The starting design was a 63-residue minibinder with two main helices joined by a loop, and it had no reliably predicted way of sitting on its target, a PEP-CTERM sorting domain-containing protein from Chitinibacteraceae. All structures and effects on binding described here were computed, not measured.

Target sequence: MKLLKKLVSASFLLTAFVSAQAAVYDFGSLSTLKTISANVNPGDVNDTFAFSLGQQSNVTGAAVSVLFANPFNPSVPLLNLSNGKVELFRADNSFVNSFTFDNKAQAGTAFNGLAAGSYFFKVTGKADGAFGGSYTLSSAAVTAPVPEPETYALMGMGLVGLLAARRRKAQQAA

Starting binder: QGIFTEEQMEEFRQLIEIFKNDKNRKRFISNLQEVFEEAPKLKGKPFSKEDKELYEEILEAAQ

Folding the sequences together gives this model.
């Protein structure tokens, strides 16, 4: 009986799907660029990233996800995150703004004129790879004007961001 | 030539870097190990030296 239960449990775990998940991260202060790479099990993603501002600031948010194909079946990904979205909220849950992201290029936006206080990003999407999904979220606060969105790739550089940039360059090569 | 291209190996190494500090590391590394262990059968050829080196990197990342 014990051995049979172990064999069944192992097989069940290999085929089990997690349908929803929520992780809580903390950027703390944004006095320097903060970057977190998140790995998620298959299913819906609903992660939060808390931060605080000590003074009125302009905040950048930048995100990118990974598409990692199955080398033996390219139409079935091992890692993928579809419908990636980053929303910014104040601690009282009032909405500030949002942007979407995917696996092709780092996406981002500026959230300007934010008062001192507590905030959180909310990241949603669907991890629909066989191993789930992976994404990177980066953020910094500055008092100067925030650079154009194209330069967010340099500010949001994490391992996932580097993977997306390499895939974009590889696709453009002739 | 091995089972994986140089581009694929580089992508696997970058994924290992992402997972090695994750709280779900064991689940993701176990899935990567499964892919590598099935790869010779699916491709009908053995690991190259480079494939084996990457496999060892996966095992080290699991610790």

Each mutant carried one substitution and was compared with the parent sequence, meaning the best design up to that point. Only a mutant that surpassed the parent replaced it.

## Mutant 1: N31Q

Asn31, in the binder's second helix, had no assignable partner because the starting pose was uncertain. With N31Q, the complex was predicted to form more readily. Gln31 lay against the target's Phe131. Glutamine keeps the amide but adds a methylene group, and the extra reach probably let it meet the ring. This mutant became the parent sequence.

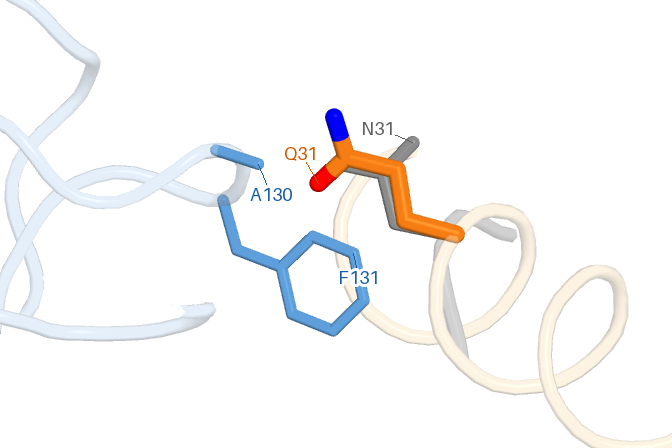
N31Q near the target's Ala130 and Phe131, with the old side chain gray, the new one orange and target residues blue. The close-ups each come from a single predicted structure, whose polar contacts are dashed; the text follows the consensus of the predictions, so the two can differ.

## Mutant 2: V35Y

One turn further along the binder's second helix, Val35 touched the target's Phe72 and Phe131. V35Y brought a large improvement in predicted binding over the parent sequence. Tyr35 retained those partners, reached Leu78, and both leaned on and hydrogen-bonded to Asn70. Elsewhere, the binder's Phe12, Leu15 and Phe19 gained contact with the target's Leu78, Leu79 and Phe131, respectively. A large ring with a polar tip apparently suited this mixed surface and helped the first helix settle too. The substitution was kept.

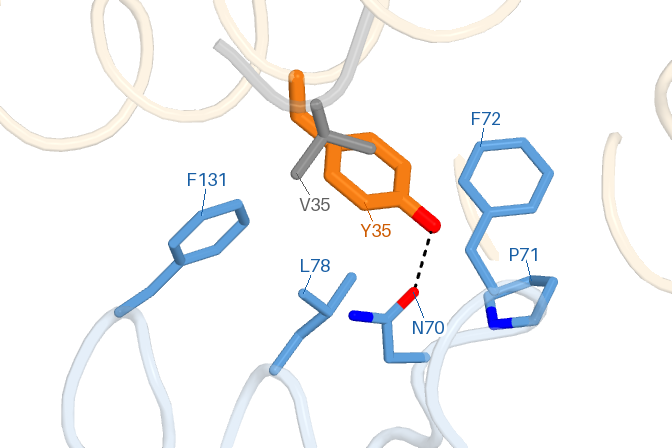
V35Y among the target's Asn70, Pro71, Phe72, Leu78 and Phe131.

## Mutant 3: L15D

Leu15, in the binder's first helix, rested on the target's Phe68 and Leu79. With L15D, modelled binding weakened sharply, and the binder no longer had a dependable placement. Burying a carboxylate against nonpolar side chains strips away its water without offering a partner, which was the likely problem. Leucine stayed.

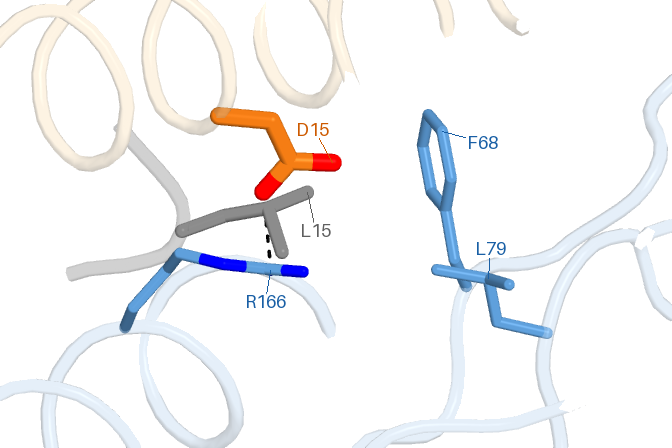
L15D beside the target's Phe68, Leu79 and Arg166.

## Mutant 4: L32Y

The binder's Leu32, in the second helix, only grazed the target's Phe131. When L32Y was made, predicted binding fell steeply, and the model could not settle on a pose. The leucine's light contact did little to explain this. Tyrosine may have been too bulky for the site, or disturbed the fit between the binder's own helices. The mutant was discarded.

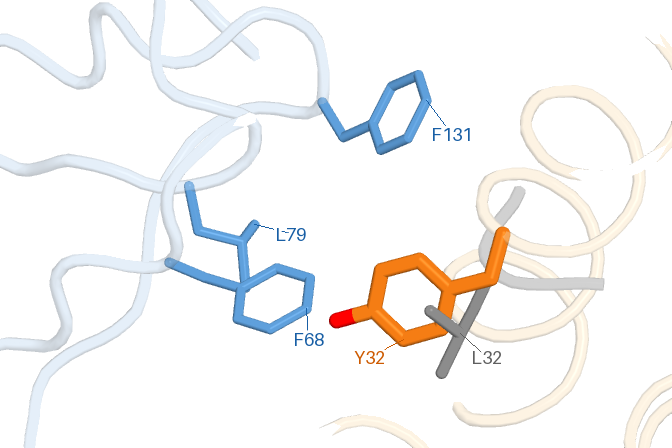
L32Y with the target's Phe68, Leu79 and Phe131.

## Mutant 5: L42F

Leu42, late in the binder's second helix, lay against the target's Phe72. The L42F complex was predicted to form far less readily, and its arrangement became uncertain. Both side chains are hydrophobic, so shape was the more plausible cause: a rigid, flat ring may not have fitted where the branched leucine did. The parent sequence was unchanged.

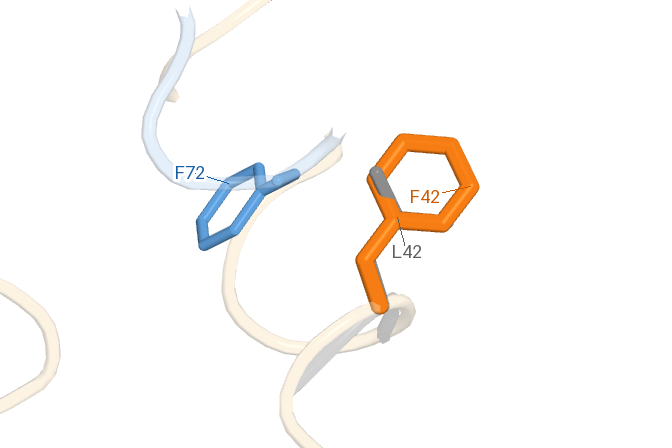
L42F near the target's Phe72, with the mutant laid onto the earlier design's pose.

## Mutant 6: I18M

Ile18, in the binder's first helix, formed a backbone hydrogen bond to the target's Asn39. For I18M, computed binding improved over the parent sequence. Met18 preserved that bond and added contact with the target's Leu159. Methionine is longer and more flexible than isoleucine, and probably reached nonpolar surface that the branched residue could not. It was carried forward.

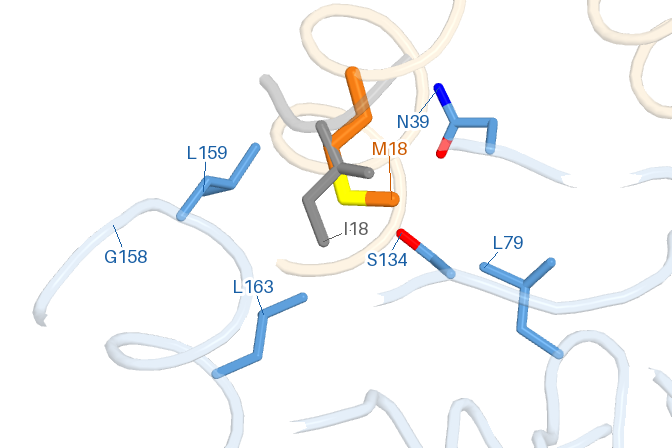
I18M with target residues including Asn39, Ser134, Leu159 and Leu163.

## Mutant 7: F12Y

Phe12, in the binder's first helix, nestled against the target's Phe68, Pro71 and Leu78. With F12Y, binding was expected to weaken greatly. The binder shifted, Tyr12 held on to Phe68 alone, and the binder's Gln8 lost the target's Pro71. The only addition was a hydroxyl, which suggested that this nonpolar site had no room or no hydrogen-bond partner for it. Phenylalanine was retained.

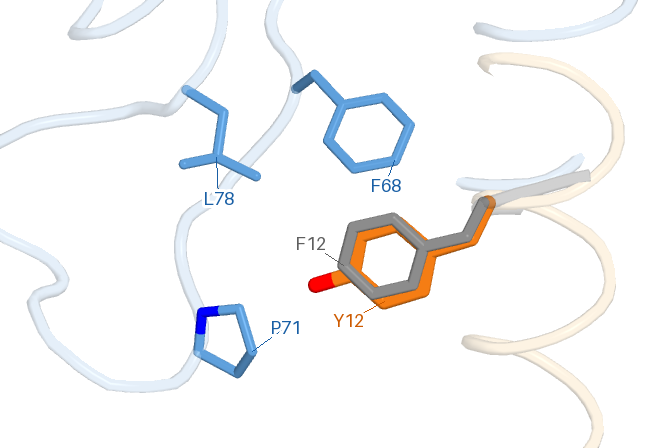
F12Y beside the target's Phe68, Pro71 and Leu78.

## Mutant 8: Y35V

The binder's Tyr35 hydrogen-bonded to the target's Asn70 and also touched Phe72, Leu78 and Phe131. On reverting it with Y35V, predicted binding dropped a long way. Val35 reached only Phe131, and the pose moved. Although the binder's Met18 picked up the target's Val66, its Ile3, Gln8 and Phe12 lost the target's Phe72, Pro71 and Leu78, respectively. The tyrosine seemed to steady contacts well beyond its own, and it remained.

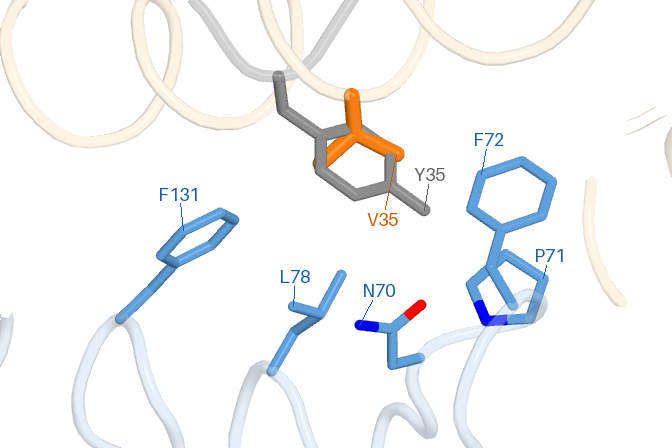
Y35V among the target's Asn70, Pro71, Phe72, Leu78 and Phe131.

## Mutant 9: L15V

The binder's Leu15 now contacted the target's Phe68, Leu79 and Phe131. With L15V, the modelled complex formed less readily. Val15 kept Phe68 and Leu79 but fell short of Phe131. Contacts were reshuffled elsewhere: the binder's Glu10 and Glu17 gained the target's Arg166 and Leu159, and its Phe28 traded Val40 for Phe131, while its Phe12 and Phe19 lost Leu78 and Phe131. Valine cost less than aspartate had, suggesting that nonpolar character mattered most and leucine's length helped further. The substitution was dropped.

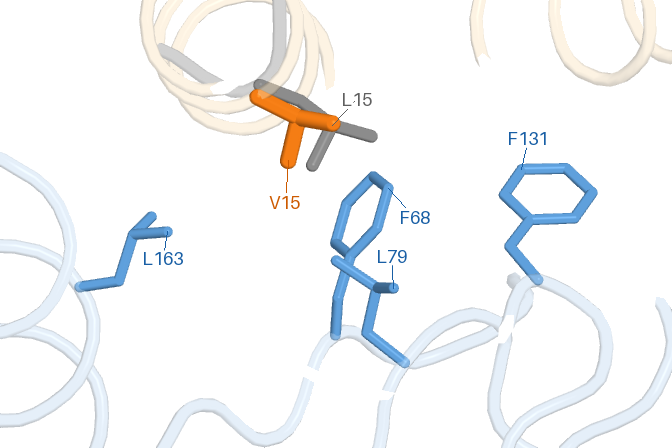
L15V with the target's Phe68, Leu79, Phe131 and Leu163.

## Mutant 10: N24S

Asn24, in the loop between the binder's helices, had no consistent contact with the target. Under N24S, predicted binding deteriorated severely relative to the parent sequence. Ser24 brushed the target's Asn39 in a displaced pose. The binder's Glu11 gained a salt bridge to the target's Arg166, but its Met18 and Phe28 lost their hold on Asn39, and its Phe19 left Phe131. Direct contacts at position 24 did not account for this; asparagine may have helped shape the loop. It was left in place.

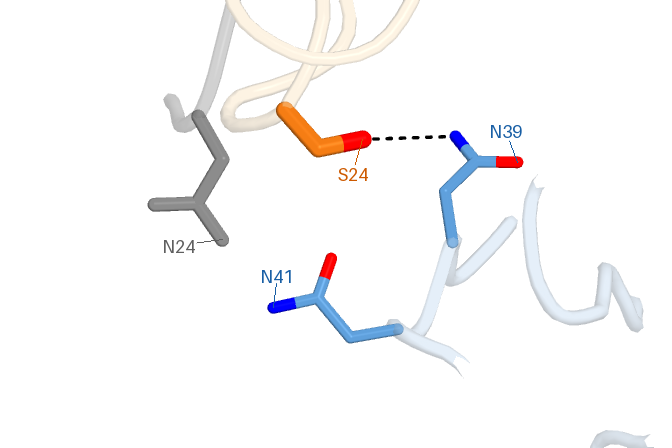
N24S near the target's Asn39 and Asn41.

## Mutant 11: A39T

Ala39, in the binder's second helix, sat against the target's Phe72. With A39T, computed binding weakened. Thr39 still touched Phe72, but the binder moved: its Met18 lost the backbone bond to the target's Asn39, and its Phe19 and Phe28 lost Phe131 and Val40. A larger, branched residue at this close approach may have levered distant parts out of position. Alanine stayed.

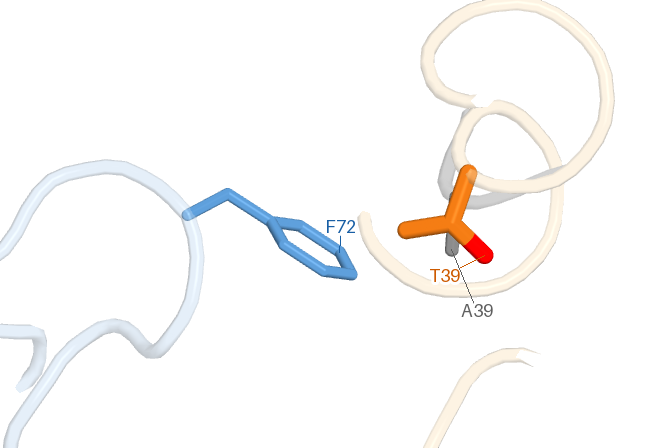
A39T beside the target's Phe72.

## Mutant 12: L32A

In the current parent sequence, the binder's Leu32 rested against the target's Phe131. When L32A was introduced, predicted binding went down substantially. Ala32 scarcely reached the ring, the pose shifted, and the binder's Phe28 lost the target's Val40. Since tyrosine had also been costly, this position appeared to need a medium-sized hydrophobic side chain. Leucine was kept.

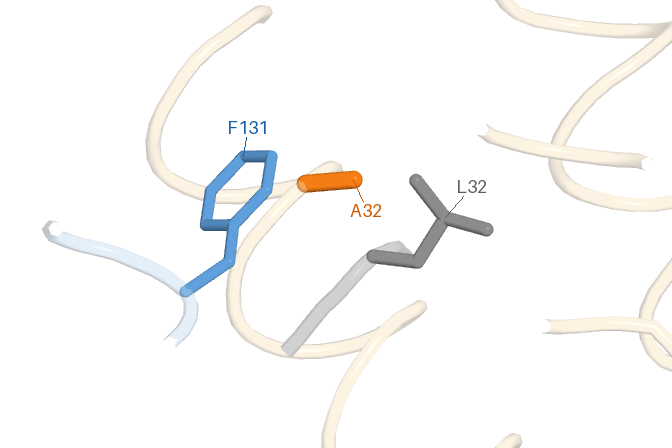
L32A beside the target's Phe131.

## Mutant 13: M18K

The binder's Met18 touched the target's Leu159 and bonded through its backbone to Asn39. The M18K mutant was expected to form its complex much less readily, and no trustworthy pose emerged. Lysine is also long and flexible, but ends in a charge. Together with the gain over isoleucine, this suggested that reach helped here only when the side chain was nonpolar. The parent sequence stood.

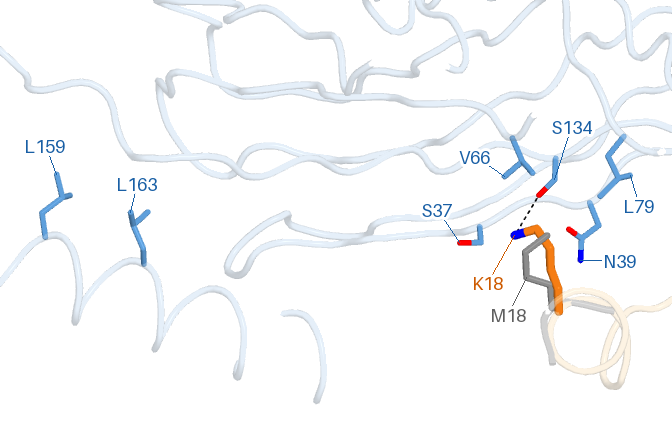
M18K with target residues including Asn39, Val66, Leu79 and Leu159.

## Mutant 14: Q31V

The binder's Gln31 lay along the target's Phe131. For Q31V, modelled binding deteriorated greatly against the parent sequence, leaving the binder's position unresolved. Greater hydrophobicity was evidently not enough. Valine and the original asparagine are both shorter than glutamine, so reach was the likeliest shared shortcoming. Glutamine remained.

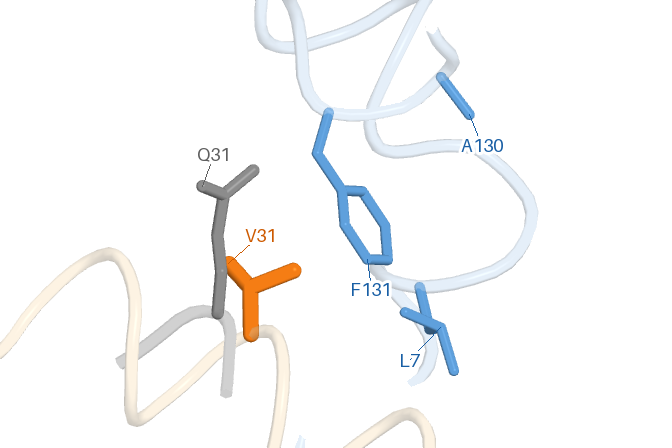
Q31V with the target's Leu7, Ala130 and Phe131.

## Mutant 15: F4V

Phe4, in the loop before the binder's first helix, covered the target's Pro71 and Phe72. With F4V, predicted binding weakened drastically, and the model no longer placed the binder with any certainty. Aromatic rings stack well on proline and on one another, and valine probably offered too little surface to hold this end of the interface. The mutant was set aside.

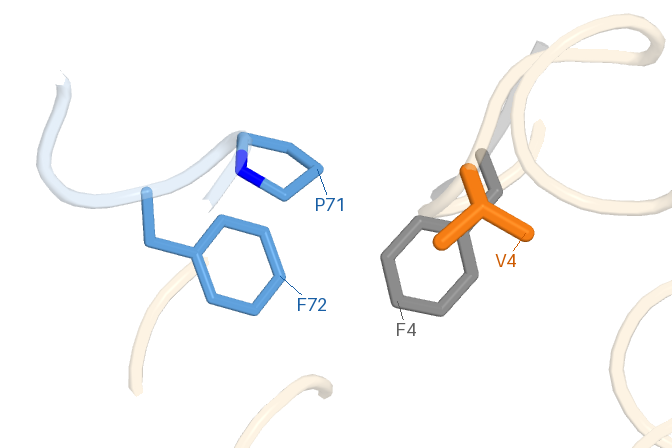
F4V near the target's Pro71 and Phe72, with the mutant laid onto the earlier design's pose.

## Mutant 16: R27Y

Arg27, early in the binder's second helix, leaned on the target's Asn41. When R27Y was made, predicted binding went up. Tyr27 contacted both Asn41 and Pro42 of the target and hydrogen-bonded to the backbone of Phe131. The binder's Asn24 also gained a hydrogen bond to Asn41, although its Leu15 lost Leu79. Tyrosine seemed to link neighboring target loops by supplying a ring for one and a polar tip for the other. This mutant became the parent sequence.

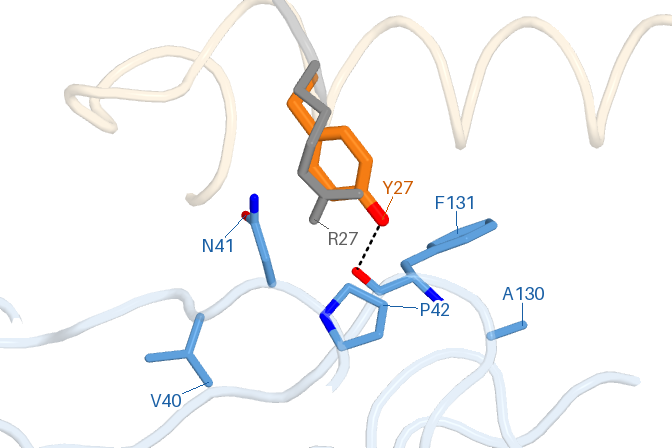
R27Y among the target's Val40, Asn41, Pro42, Ala130 and Phe131.

## Mutant 17: Y35V

With Tyr27 now present, the binder's Tyr35 still bonded to the target's Asn70 and touched Phe72, Leu78 and Phe131. When Y35V was repeated, the complex was predicted to form less readily. Val35 again contacted only Phe131. The binder's Phe28 gained that same ring, while its Gln8 lost the target's Pro71. The penalty was milder than before, perhaps because Tyr27 supplied another anchor, but Tyr35 was still preferred and stayed.

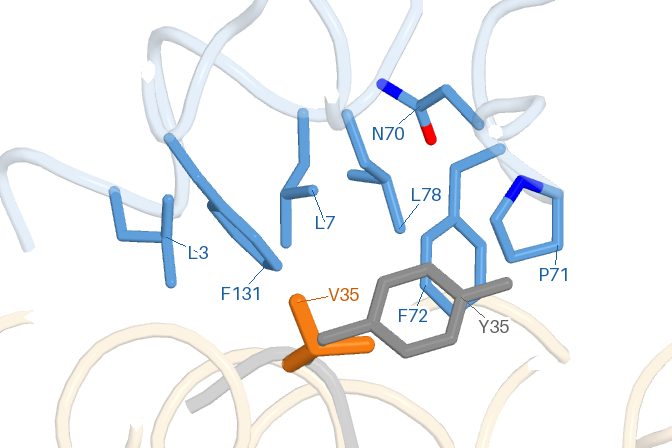
Y35V with target residues including Asn70, Phe72, Leu78 and Phe131.

## Mutant 18: Q14E

Gln14, in the binder's first helix, made only glancing contact with the target's Leu163 and Arg166. For Q14E, computed binding held about level with the parent sequence. Glu14 settled against both residues and formed a salt bridge with Arg166. The new attraction may have been offset by the cost of drawing the charges out of water. The substitution was not adopted.

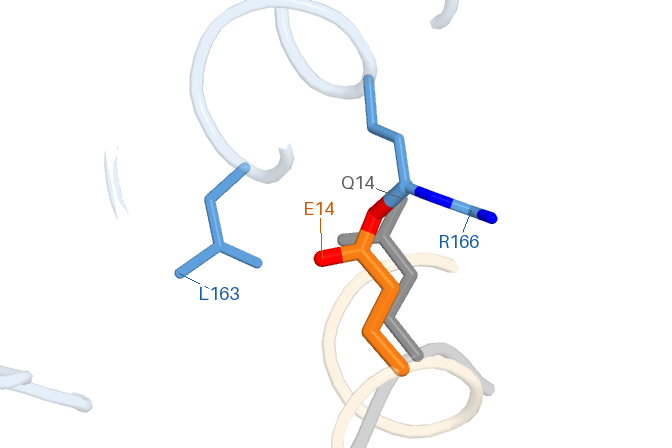
Q14E beside the target's Leu163 and Arg166.

## Mutant 19: E11F

Glu11, in the binder's first helix, touched the target's Phe68 and formed a salt bridge with Arg167. With E11F, predicted binding weakened. Phe11 spread over the target's Phe68, Arg166, Arg167 and Ala170, but the salt bridge was gone. The binder's Phe4 also lost the target's Pro71, and its Met18 lost the backbone bond to Asn39. Broader local contact apparently could not repay those losses, so glutamate was retained.

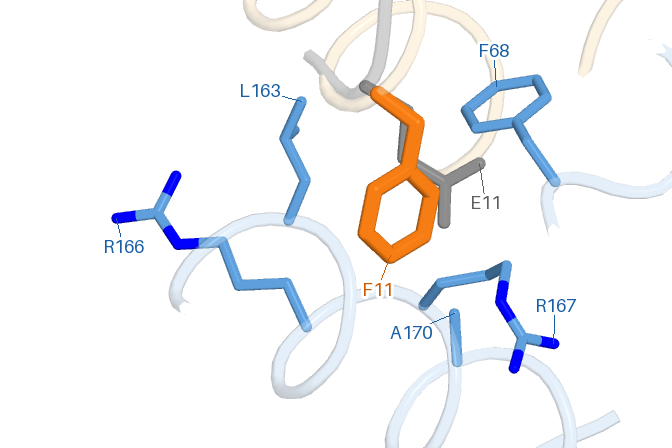
E11F with the target's Phe68, Leu163, Arg166, Arg167 and Ala170.

## The final design

The best design was mutant 16, carrying N31Q+V35Y+I18M+R27Y. It had a confidently modelled interface and was predicted to bind far better than the starting design.

Final binder: QGIFTEEQMEEFRQLIEMFKNDKNRKYFISQLQEYFEEAPKLKGKPFSKEDKELYEEILEAAQ

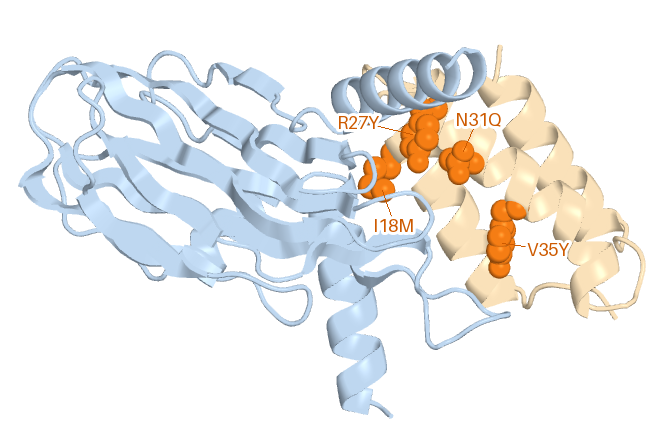
The whole final complex, with the target pale blue, the binder pale orange and the side chains that differ from the start as orange spheres.

## What the target favored

The predictions favored a largely nonpolar binder face covering the target's Phe68, Pro71, Phe72, Leu78 and Phe131, supported by well-placed hydrogen bonds. Tyrosine suited binder positions 35 and 27, where it could bond to the target's Asn70 and to the backbone of Phe131. Phenylalanine was preferred at binder positions 4 and 12, around the target's Pro71 and Phe68, and leucine at 15, 32 and 42.

Binder position 18 favored long, nonpolar methionine, which finished against the target's Asn39, Ser134 and Val160. Position 31 favored glutamine's reach toward the target's Phe131, and position 39 a small alanine beside Phe72. Among the binder's other polar residues, the predictions supported Asn24 in the connecting loop and Glu11 opposite the target's Arg167, whereas a salt bridge from position 14 added no clear benefit.

The predictions argued against a charge at binder position 15 or 18, a hydroxyl on the ring at 12, extra bulk at 32, 39 or 42, and shorter side chains at 4, 15, 24, 31, 32 or 35. Overall, they favored side chains that fitted their own site while leaving the rest of the interface seated.